# A nanobody against a DUF5666 domain

A leucine in a loop of the target, a DUF5666 domain-containing protein from a marine sediment metagenome, lies against the starting nanobody's CDR2. Charged residues flank it, and neighboring strands offer backbone groups for hydrogen bonding. All structures and binding changes described here are computed, not measured.

Target: MPQLVGEASHRVDGQMGTSTKSGKITSIRTDWEDKLLARIDVEYPNGNSSEGPAPTITDTITVTKKQSKQLALGDHIKVTTSIEKVG

Starting nanobody: QVQLVETGGGLVQAGGSLRLSCAASGNNFKYYAMGWYRQAPGKQRELVAAITPDGETNYADSVQGRFTISRDNAKNAVYLQMNSLTPEDTAVYFCNARRVAGKEPVRDARYWGQGTQVTVSS

The predicted pose of the binder on its target:
């Protein structure tokens, strides 16, 4: 089973708040196991290239199928990461 | 991290009923899609029933009308009521949790319980 990198295991150097990246949806597909869920791939810029396509990285994000009906290939979404101390 | 503990398995005669429970520990249970999977010896694990954070349900064809999944977000629990059991329902049943993005995407997370044996005798 994939291990979640837990909320507390992500280290943001001295920042308590949010960071936001814009990514482009490159894939929307029904989940292999649960048809009420969908998987989306989101592609982000990852540096520059003097030749050929600029490098990218891709995350896969799980949403409900209901949520996915409001999304389309090529849509740009903002991905926000928050860290909150509890206790 | 979410930890999942299943209870309620056992031996039951065909036509009988069992109720499985899955207790979840950890934060943010309301953001998890929950599911019951089963695996019989020599077979692939299959989804039996699933429930979204907002309560929408999905069932395998083989259990539709006989099994009911429900959740109680106040108790961090999910349940599987299994009625009209047949020997084909014999399997280890696993609780599963999958993090679903809310308004903001979050990294995929998927957790499994240890499983509980259900044995249906003819």
């Amino acid at each position: 089973m994939p291990q979640l990198v837990g909320e507390a295991s992500h280290r943001v150097d001295g920042q308590m708040g949010t960071s936001t990246k814009s990514g482009k949806i490159t894939s929307i597909r029904t989940d292999w196991e649960d048809k009420l869920l969908a998987r989306i791939d989101v592609e982000y810029p990852n540096g520059n290239s003097s030749e050929g396509p600029a490098p990218t990285i891709t995350d896969t994000i799980t949403v409900t199928k209901k949520q996915s009906k409001q999304l389309a290939l090529g849509d740009h979404i903002k991905v926000t990461t928050s860290i909150e101390k509890v206790g | 991290q979410v930890q999942l503990v299943e209870t309620g398995g056992g031996l039951v005669q065909a036509g009988g009923s069992l109720r499985l429970s899955c207790a979840a520990s950890g934060n943010n249970f309301k953001y998890y899609a929950m599911g019951w999977y089963r695996q019989a010896p020599g077979k692939q694990r299959e989804l039996v029933a699933a429930i979204t954070p907002d309560g929408e349900t999905n069932y395998a064809d083989s259990v539709q009308g006989r099994f009911t999944i429900s959740r109680d977000n106040a108790k961090n629990a999910v349940y599987l009521q299994m009625n009209s059991l047949t020997p084909e329902d014999t399997a280890v049943y696993f609780c599963n949790a999958r993090r679903v993005a809310g308004k903001e995407p979050v990294r995929d997370a998927r957790y499994w319980g240890q499983g509980t044996q259900v044995t249906v005798s003819s």

Numbering runs sequentially along each chain, without an antibody scheme. Substitutions are always in the nanobody, and each mutant is built on and compared with the best design so far.

## 1. N28S/Y111R

N28 in CDR1 grazes target E7, while Y111 in CDR3 has no lasting contact. The pair is predicted to be neutral and is not kept. Neither new residue engages the target, suggesting that both positions are peripheral.

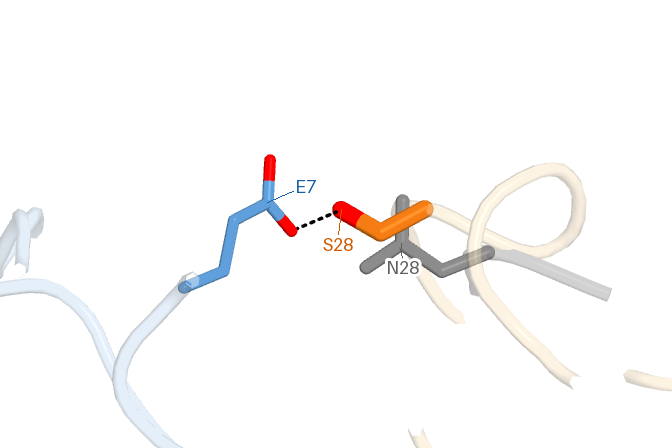
N28S near target E7, with the old side chain gray, the new one orange and target residues blue. Dashes in these pictures mark polar contacts in a single prediction; some don't hold up in repeat predictions, and the text doesn't count them.

## 2. D54W/V100L

D54 in CDR2 forms a salt bridge with target K66, and V100 in CDR3 rests on target V63. Enlarging both is predicted to be deleterious. The mutant has no reliable modelled placement, so the lost charge and the added bulk remain only possible causes.

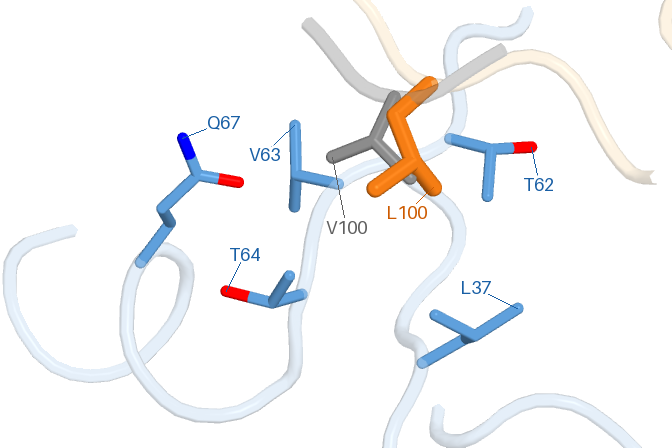
V100L with target L37, T62, V63, T64 and Q67.

## 3. P53Y/R99P/G102S

P53 in CDR2 brushes target T64. In CDR3, R99 pairs with target E7 and G102 skims target Q67. The predicted effect is deleterious, and the binding geometry becomes uncertain. Proline removes a charge and restricts the backbone, but any of the substitutions could be responsible.

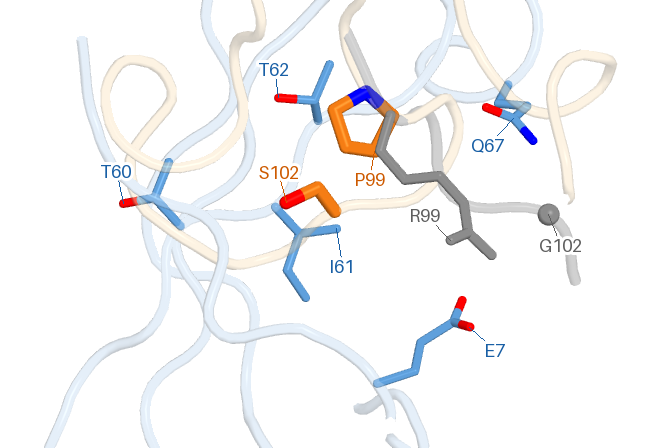
G102S and R99P overlaid on the earlier pose, with target E7, T60, I61, T62 and Q67.

## 4. N58D

N58 in CDR2 lies against target K35 and L36. Aspartate here is predicted to be beneficial, and this mutant becomes the best design so far.

D58 retains only the L36 contact, while P105 in CDR3 gains one with target S82. A negative charge may suit the neighborhood of K35, but no salt bridge appears, and the contacts leave the gain unexplained.

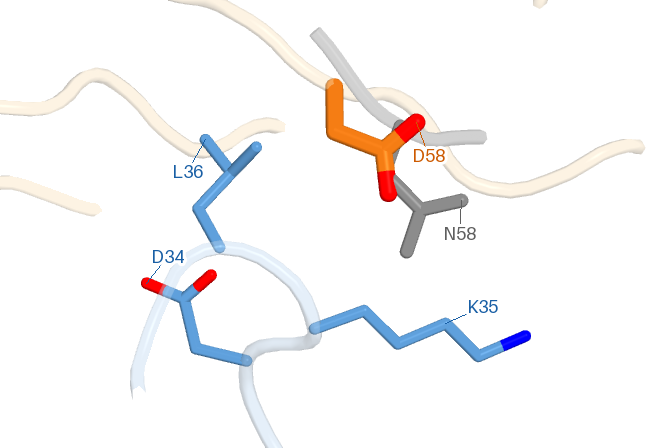
N58D with target D34, K35 and L36.

## 5. A33M

The methyl group of A33 in CDR1 meets target L37. Methionine is predicted to be deleterious.

M33 reaches target D34 as well as L37, but the nanobody shifts. Framework Y37 loses its hydrogen bond to target E33, and framework L47 leaves D34. Nanobody D54 trades its salt bridge with target K66 for packing on K66 and T64 and a hydrogen bond to T64. The longer side chain probably displaces a well-seated surface.

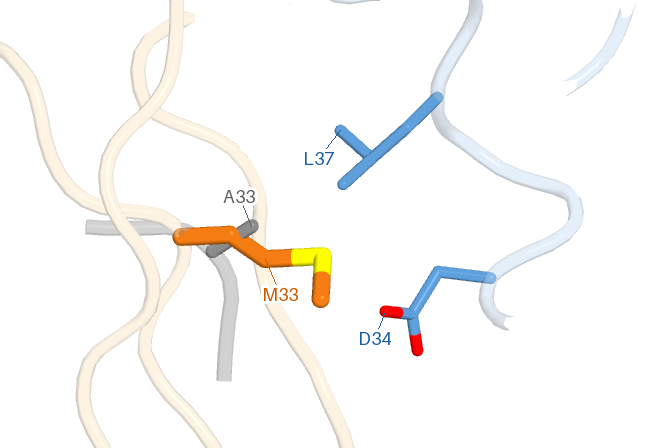
A33M with target D34 and L37.

## 6. G102T/K103V

In the best design so far, G102 lightly touches target L4 and V5, and K103 just reaches V5. The prediction for this CDR3 pair is deleterious.

In a shifted pose, T102 bonds backbone to backbone with target T80. V103 nestles among target V63, Q67, L71, I77 and V79, with a backbone hydrogen bond to Q67. Nanobody N28 gains target E84, while P105 loses target S82. The rearrangement may cost more than the new hydrophobic packing returns.

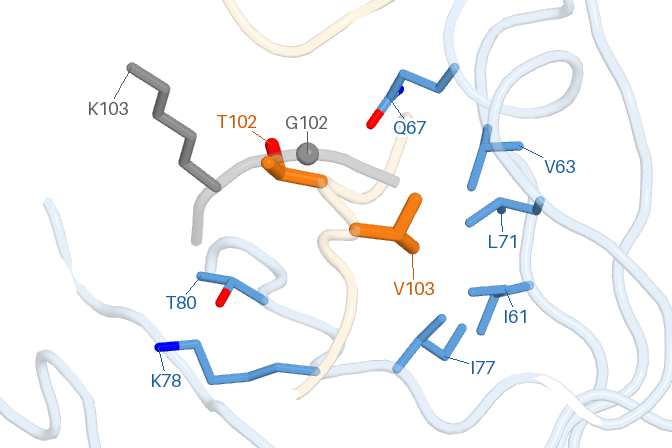
K103V and G102T with target V63, Q67, L71, I77 and T80, the old binder overlaid on the new pose.

## 7. P105A/D108S

In CDR3, P105 lies along target T80, T81 and S82, while D108 makes a salt bridge with target R39 and a hydrogen bond to target T62. Together the substitutions are predicted to be beneficial, and both are carried forward.

The pose shifts. A105 touches target V79 and bonds to the T80 backbone, and S108 hydrogen-bonds with T60 and T62, including their backbones. Nanobody E104 gains a hydrogen bond to T80, and R107 meets target D59. Alanine has the backbone NH that proline lacks, and pairing with the target's strands plausibly outweighs the lost salt bridge, although neither substitution is tested alone.

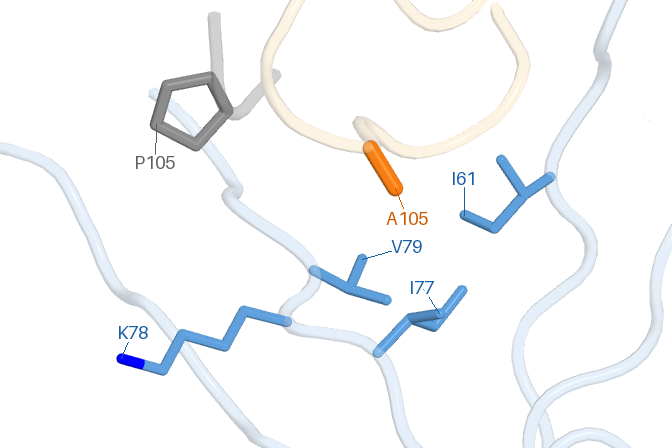
P105A with target I61, I77, K78 and V79, the old binder overlaid on the new pose.

## 8. N28G/R107P

N28 now has no steady partner. R107 in CDR3 forms a salt bridge with target D59 but also sits near the like charge of target K21. This mutant is predicted to be neutral and is set aside. Neither new residue holds a contact, so the arginine's attraction and repulsion may have roughly cancelled.

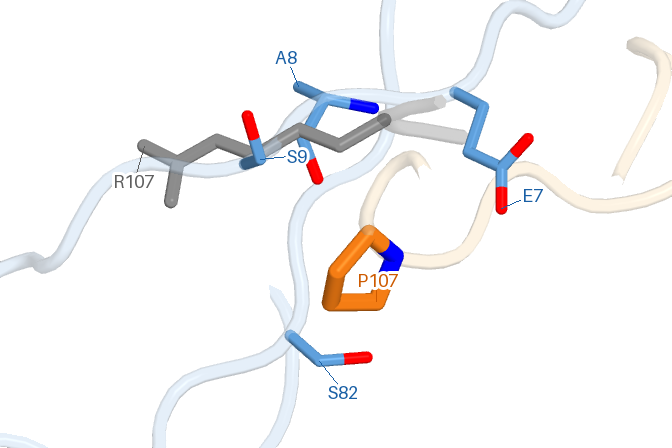
R107P with target E7, A8, S9 and S82, the old binder overlaid on the new pose.

## 9. V100N/G102Y

V100 sits against target T62 and V63, and G102 grazes target Q67. A strongly deleterious effect is predicted, with no dependable pose. Asparagine may suit the valine's site poorly, or tyrosine may deny the loop a shape that glycine allows.

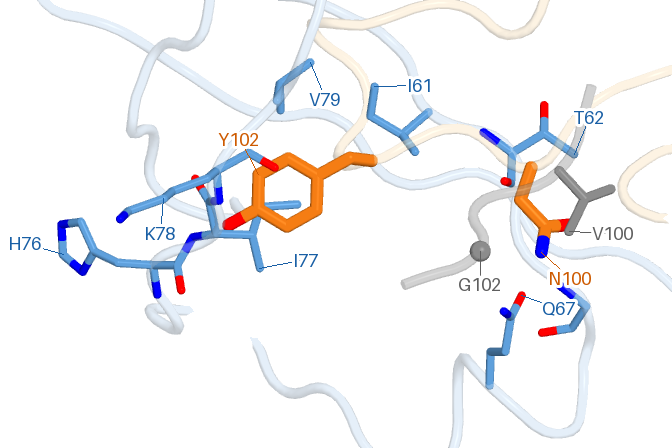
V100N and G102Y overlaid on the earlier pose, with target T62, T64, Q67, I77 and V79.

## 10. E56S/Y111R

E56 in CDR2 leans on target L36, and Y111 still has no regular partner. The combination is predicted to be deleterious.

S56 hardly reaches L36, and R111 makes no steady contact. Since Y111R also appears in neutral mutant 1, the likelier cause is loss of the glutamate, whose methylene groups can cover a leucine.

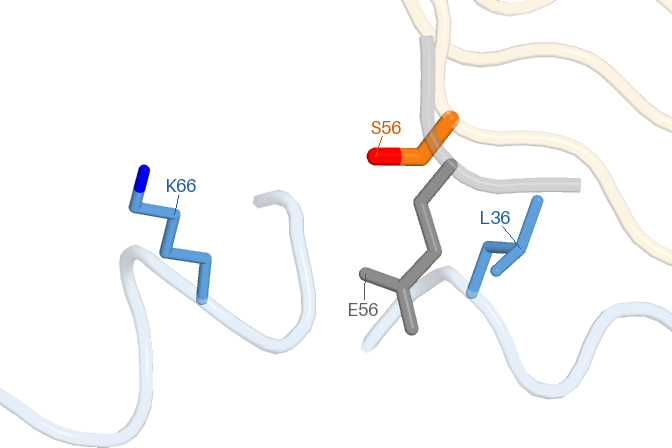
E56S with target L36 and K66.

## 11. K103E/R107P/R110E

In CDR3, K103 has no steady contact, R107 pairs with target D59 near K21, and R110 forms a salt bridge with target E33. The triple substitution is predicted to be beneficial and gives the new best design so far.

E103 bonds to the backbone of target V5 and G6, and P107 settles on target V79. E110 faces the like charge of E33, but framework R45 now pairs with that glutamate, while Y37 loses its hydrogen bond to it. Better seating of the loop and a replacement salt bridge may explain the gain, which no single substitution can claim.

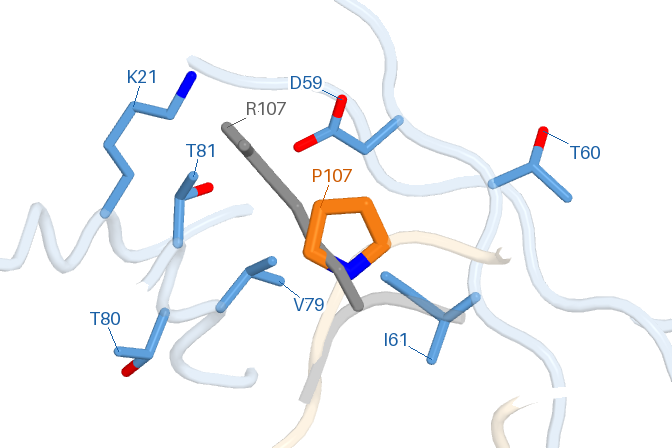
R107P with target K21, D59, T60, I61 and V79.

## 12. T52Y/D58I

In CDR2, T52 contacts target L36 and T64, and D58 also touches L36. These more hydrophobic replacements are predicted to be strongly deleterious. No trustworthy complex emerges; crowding by tyrosine and loss of the favorable aspartate are both plausible reasons.

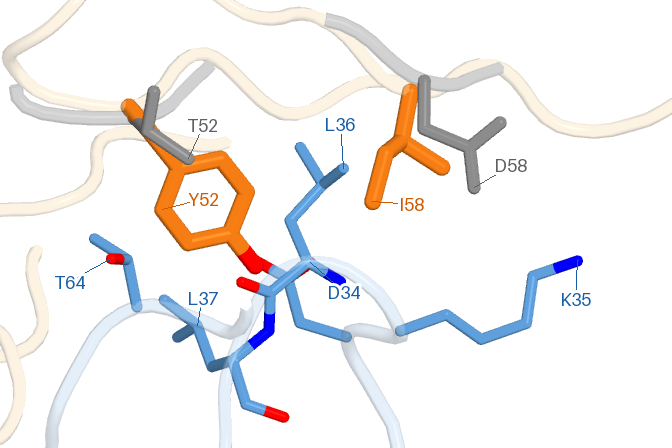
T52Y and D58I overlaid on the earlier pose, with target D34, K35, L36, L37 and T64.

## 13. V100T

V100 rests on target T62 and V63. Threonine is predicted to be neutral, and valine stays. T100 keeps the T62 contact but not V63, suggesting that a similar branched shape is enough and some polarity is tolerated.

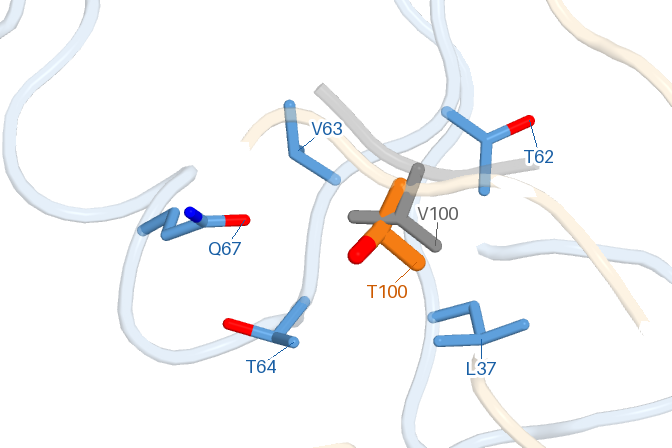
V100T with target L37, T62, V63, T64 and Q67.

## 14. R98Q

R98 in CDR3 forms a salt bridge with target D31 and lies across target L37, close to the like charge of target R39. For glutamine, the predicted change is deleterious.

Q98 keeps L37 and hydrogen-bonds to R39, but the D31 bridge is gone. Nanobody R45 and E110 also part from target E33, and V100 from target T62. Relieving the repulsion apparently does not repay these losses.

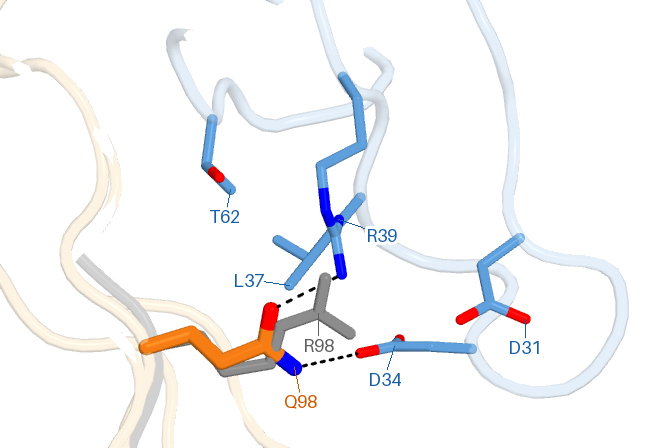
R98Q with target D31, D34, L37, R39 and T62.

## 15. R98G

Glycine removes the same arginine's side chain altogether, with its links to target D31 and L37. This is predicted to be strongly deleterious.

G98 holds no contact, and nanobody R45 and E110 again leave target E33. The larger penalty than with glutamine suggests that packing on L37 matters alongside charge, though added backbone flexibility could contribute.

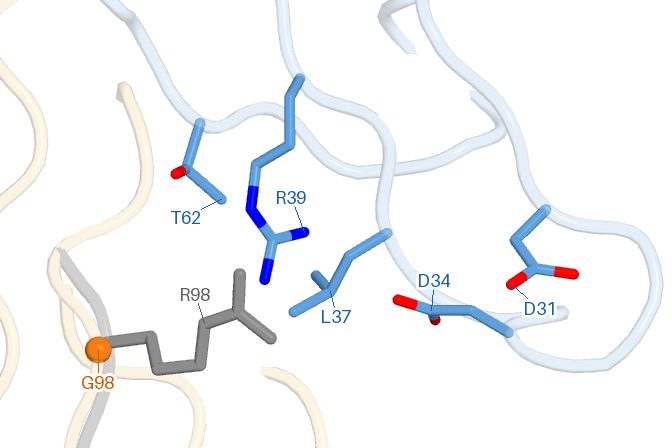
R98G with target D31, D34, L37, R39 and T62.

## 16. E103I/P107L

E103 bonds to the backbone of target V5 and G6, and P107 rests on target V79. Replacing both has a strongly deleterious predicted effect.

I103 merely brushes V5. L107 leaves V79 for target A8 and D59 and a backbone bond with target E7. These new contacts seem a poor exchange for the loop's previous fit.

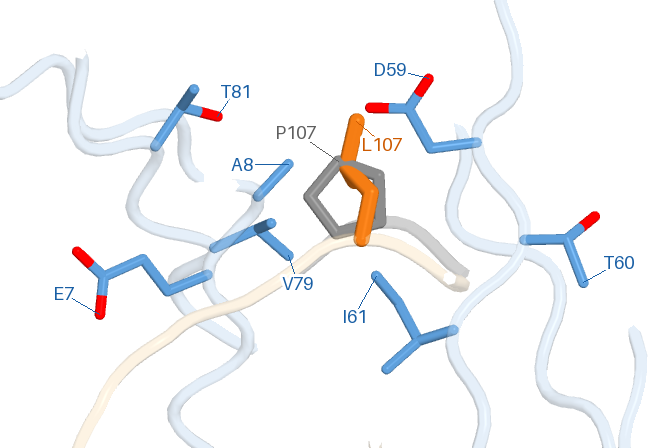
P107L with target E7, A8, D59, T60, I61 and V79.

## 17. A33L/E104N

A33 touches target L37. E104 in CDR3 lies against target V5, G6, A8 and T80, hydrogen-bonding to T80 and the backbone of A8 and S9. The mutant is predicted to be strongly deleterious, and its pose is unresolved. Leucine may crowd the interface as methionine seems to, and the shorter, uncharged asparagine may not sustain glutamate's bonds.

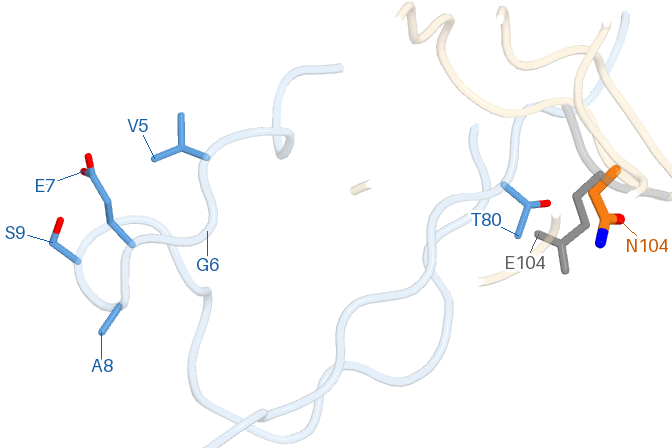
E104N with target V5, G6, E7, A8, S9 and T80.

## What the predictions favor

The best design overall is mutant 11, carrying N58D/K103E/P105A/R107P/D108S/R110E. Its predicted binding is far better than that of the start, with moderate confidence in the modelled interface.

Final nanobody: QVQLVETGGGLVQAGGSLRLSCAASGNNFKYYAMGWYRQAPGKQRELVAAITPDGETDYADSVQGRFTISRDNAKNAVYLQMNSLTPEDTAVYFCNARRVAGEEAVPSAEYWGQGTQVTVSS

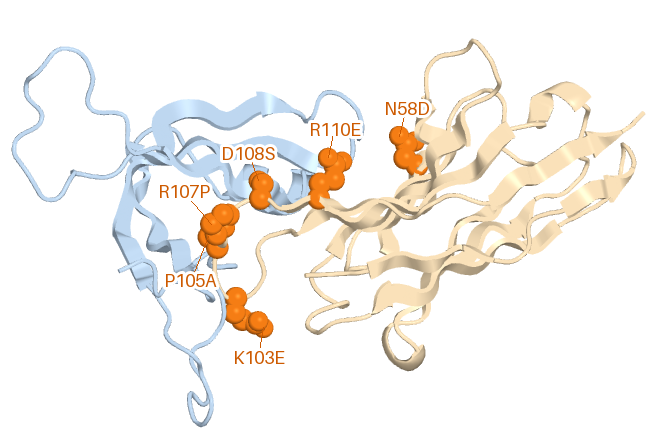
The final complex, with the target pale blue, the nanobody pale orange and side chains that differ from the start as orange spheres.

The predictions favor a CDR3 that hydrogen-bonds to the target's backbone: nanobody A101 and S108 along target T62 and T60, E103 at V5 and G6, E104 at A8 and S9, and A105 at T80. Compact residues suit this fit, with valine or threonine at 100, alanine at 105 and proline at 107, although support for the last two comes from combined substitutions.

Around target L37, the clearest preferences are a small residue at nanobody position 33 and arginine at 98, which also reaches target D31. Target L36 is best covered by T52, E56 and D58 of CDR2, with aspartate preferred to asparagine at 58. Nanobody D54 and R45 supply opposite charges for target K66 and E33.

The predictions disfavor added bulk at 33 and loss of arginine at 98. Less directly, they argue against shortening 56, enlarging glycine 102, and placing large hydrophobic groups in CDR2 or at 103 and 107. On this target, extra contacts appear to help only when the surrounding fit can accommodate them.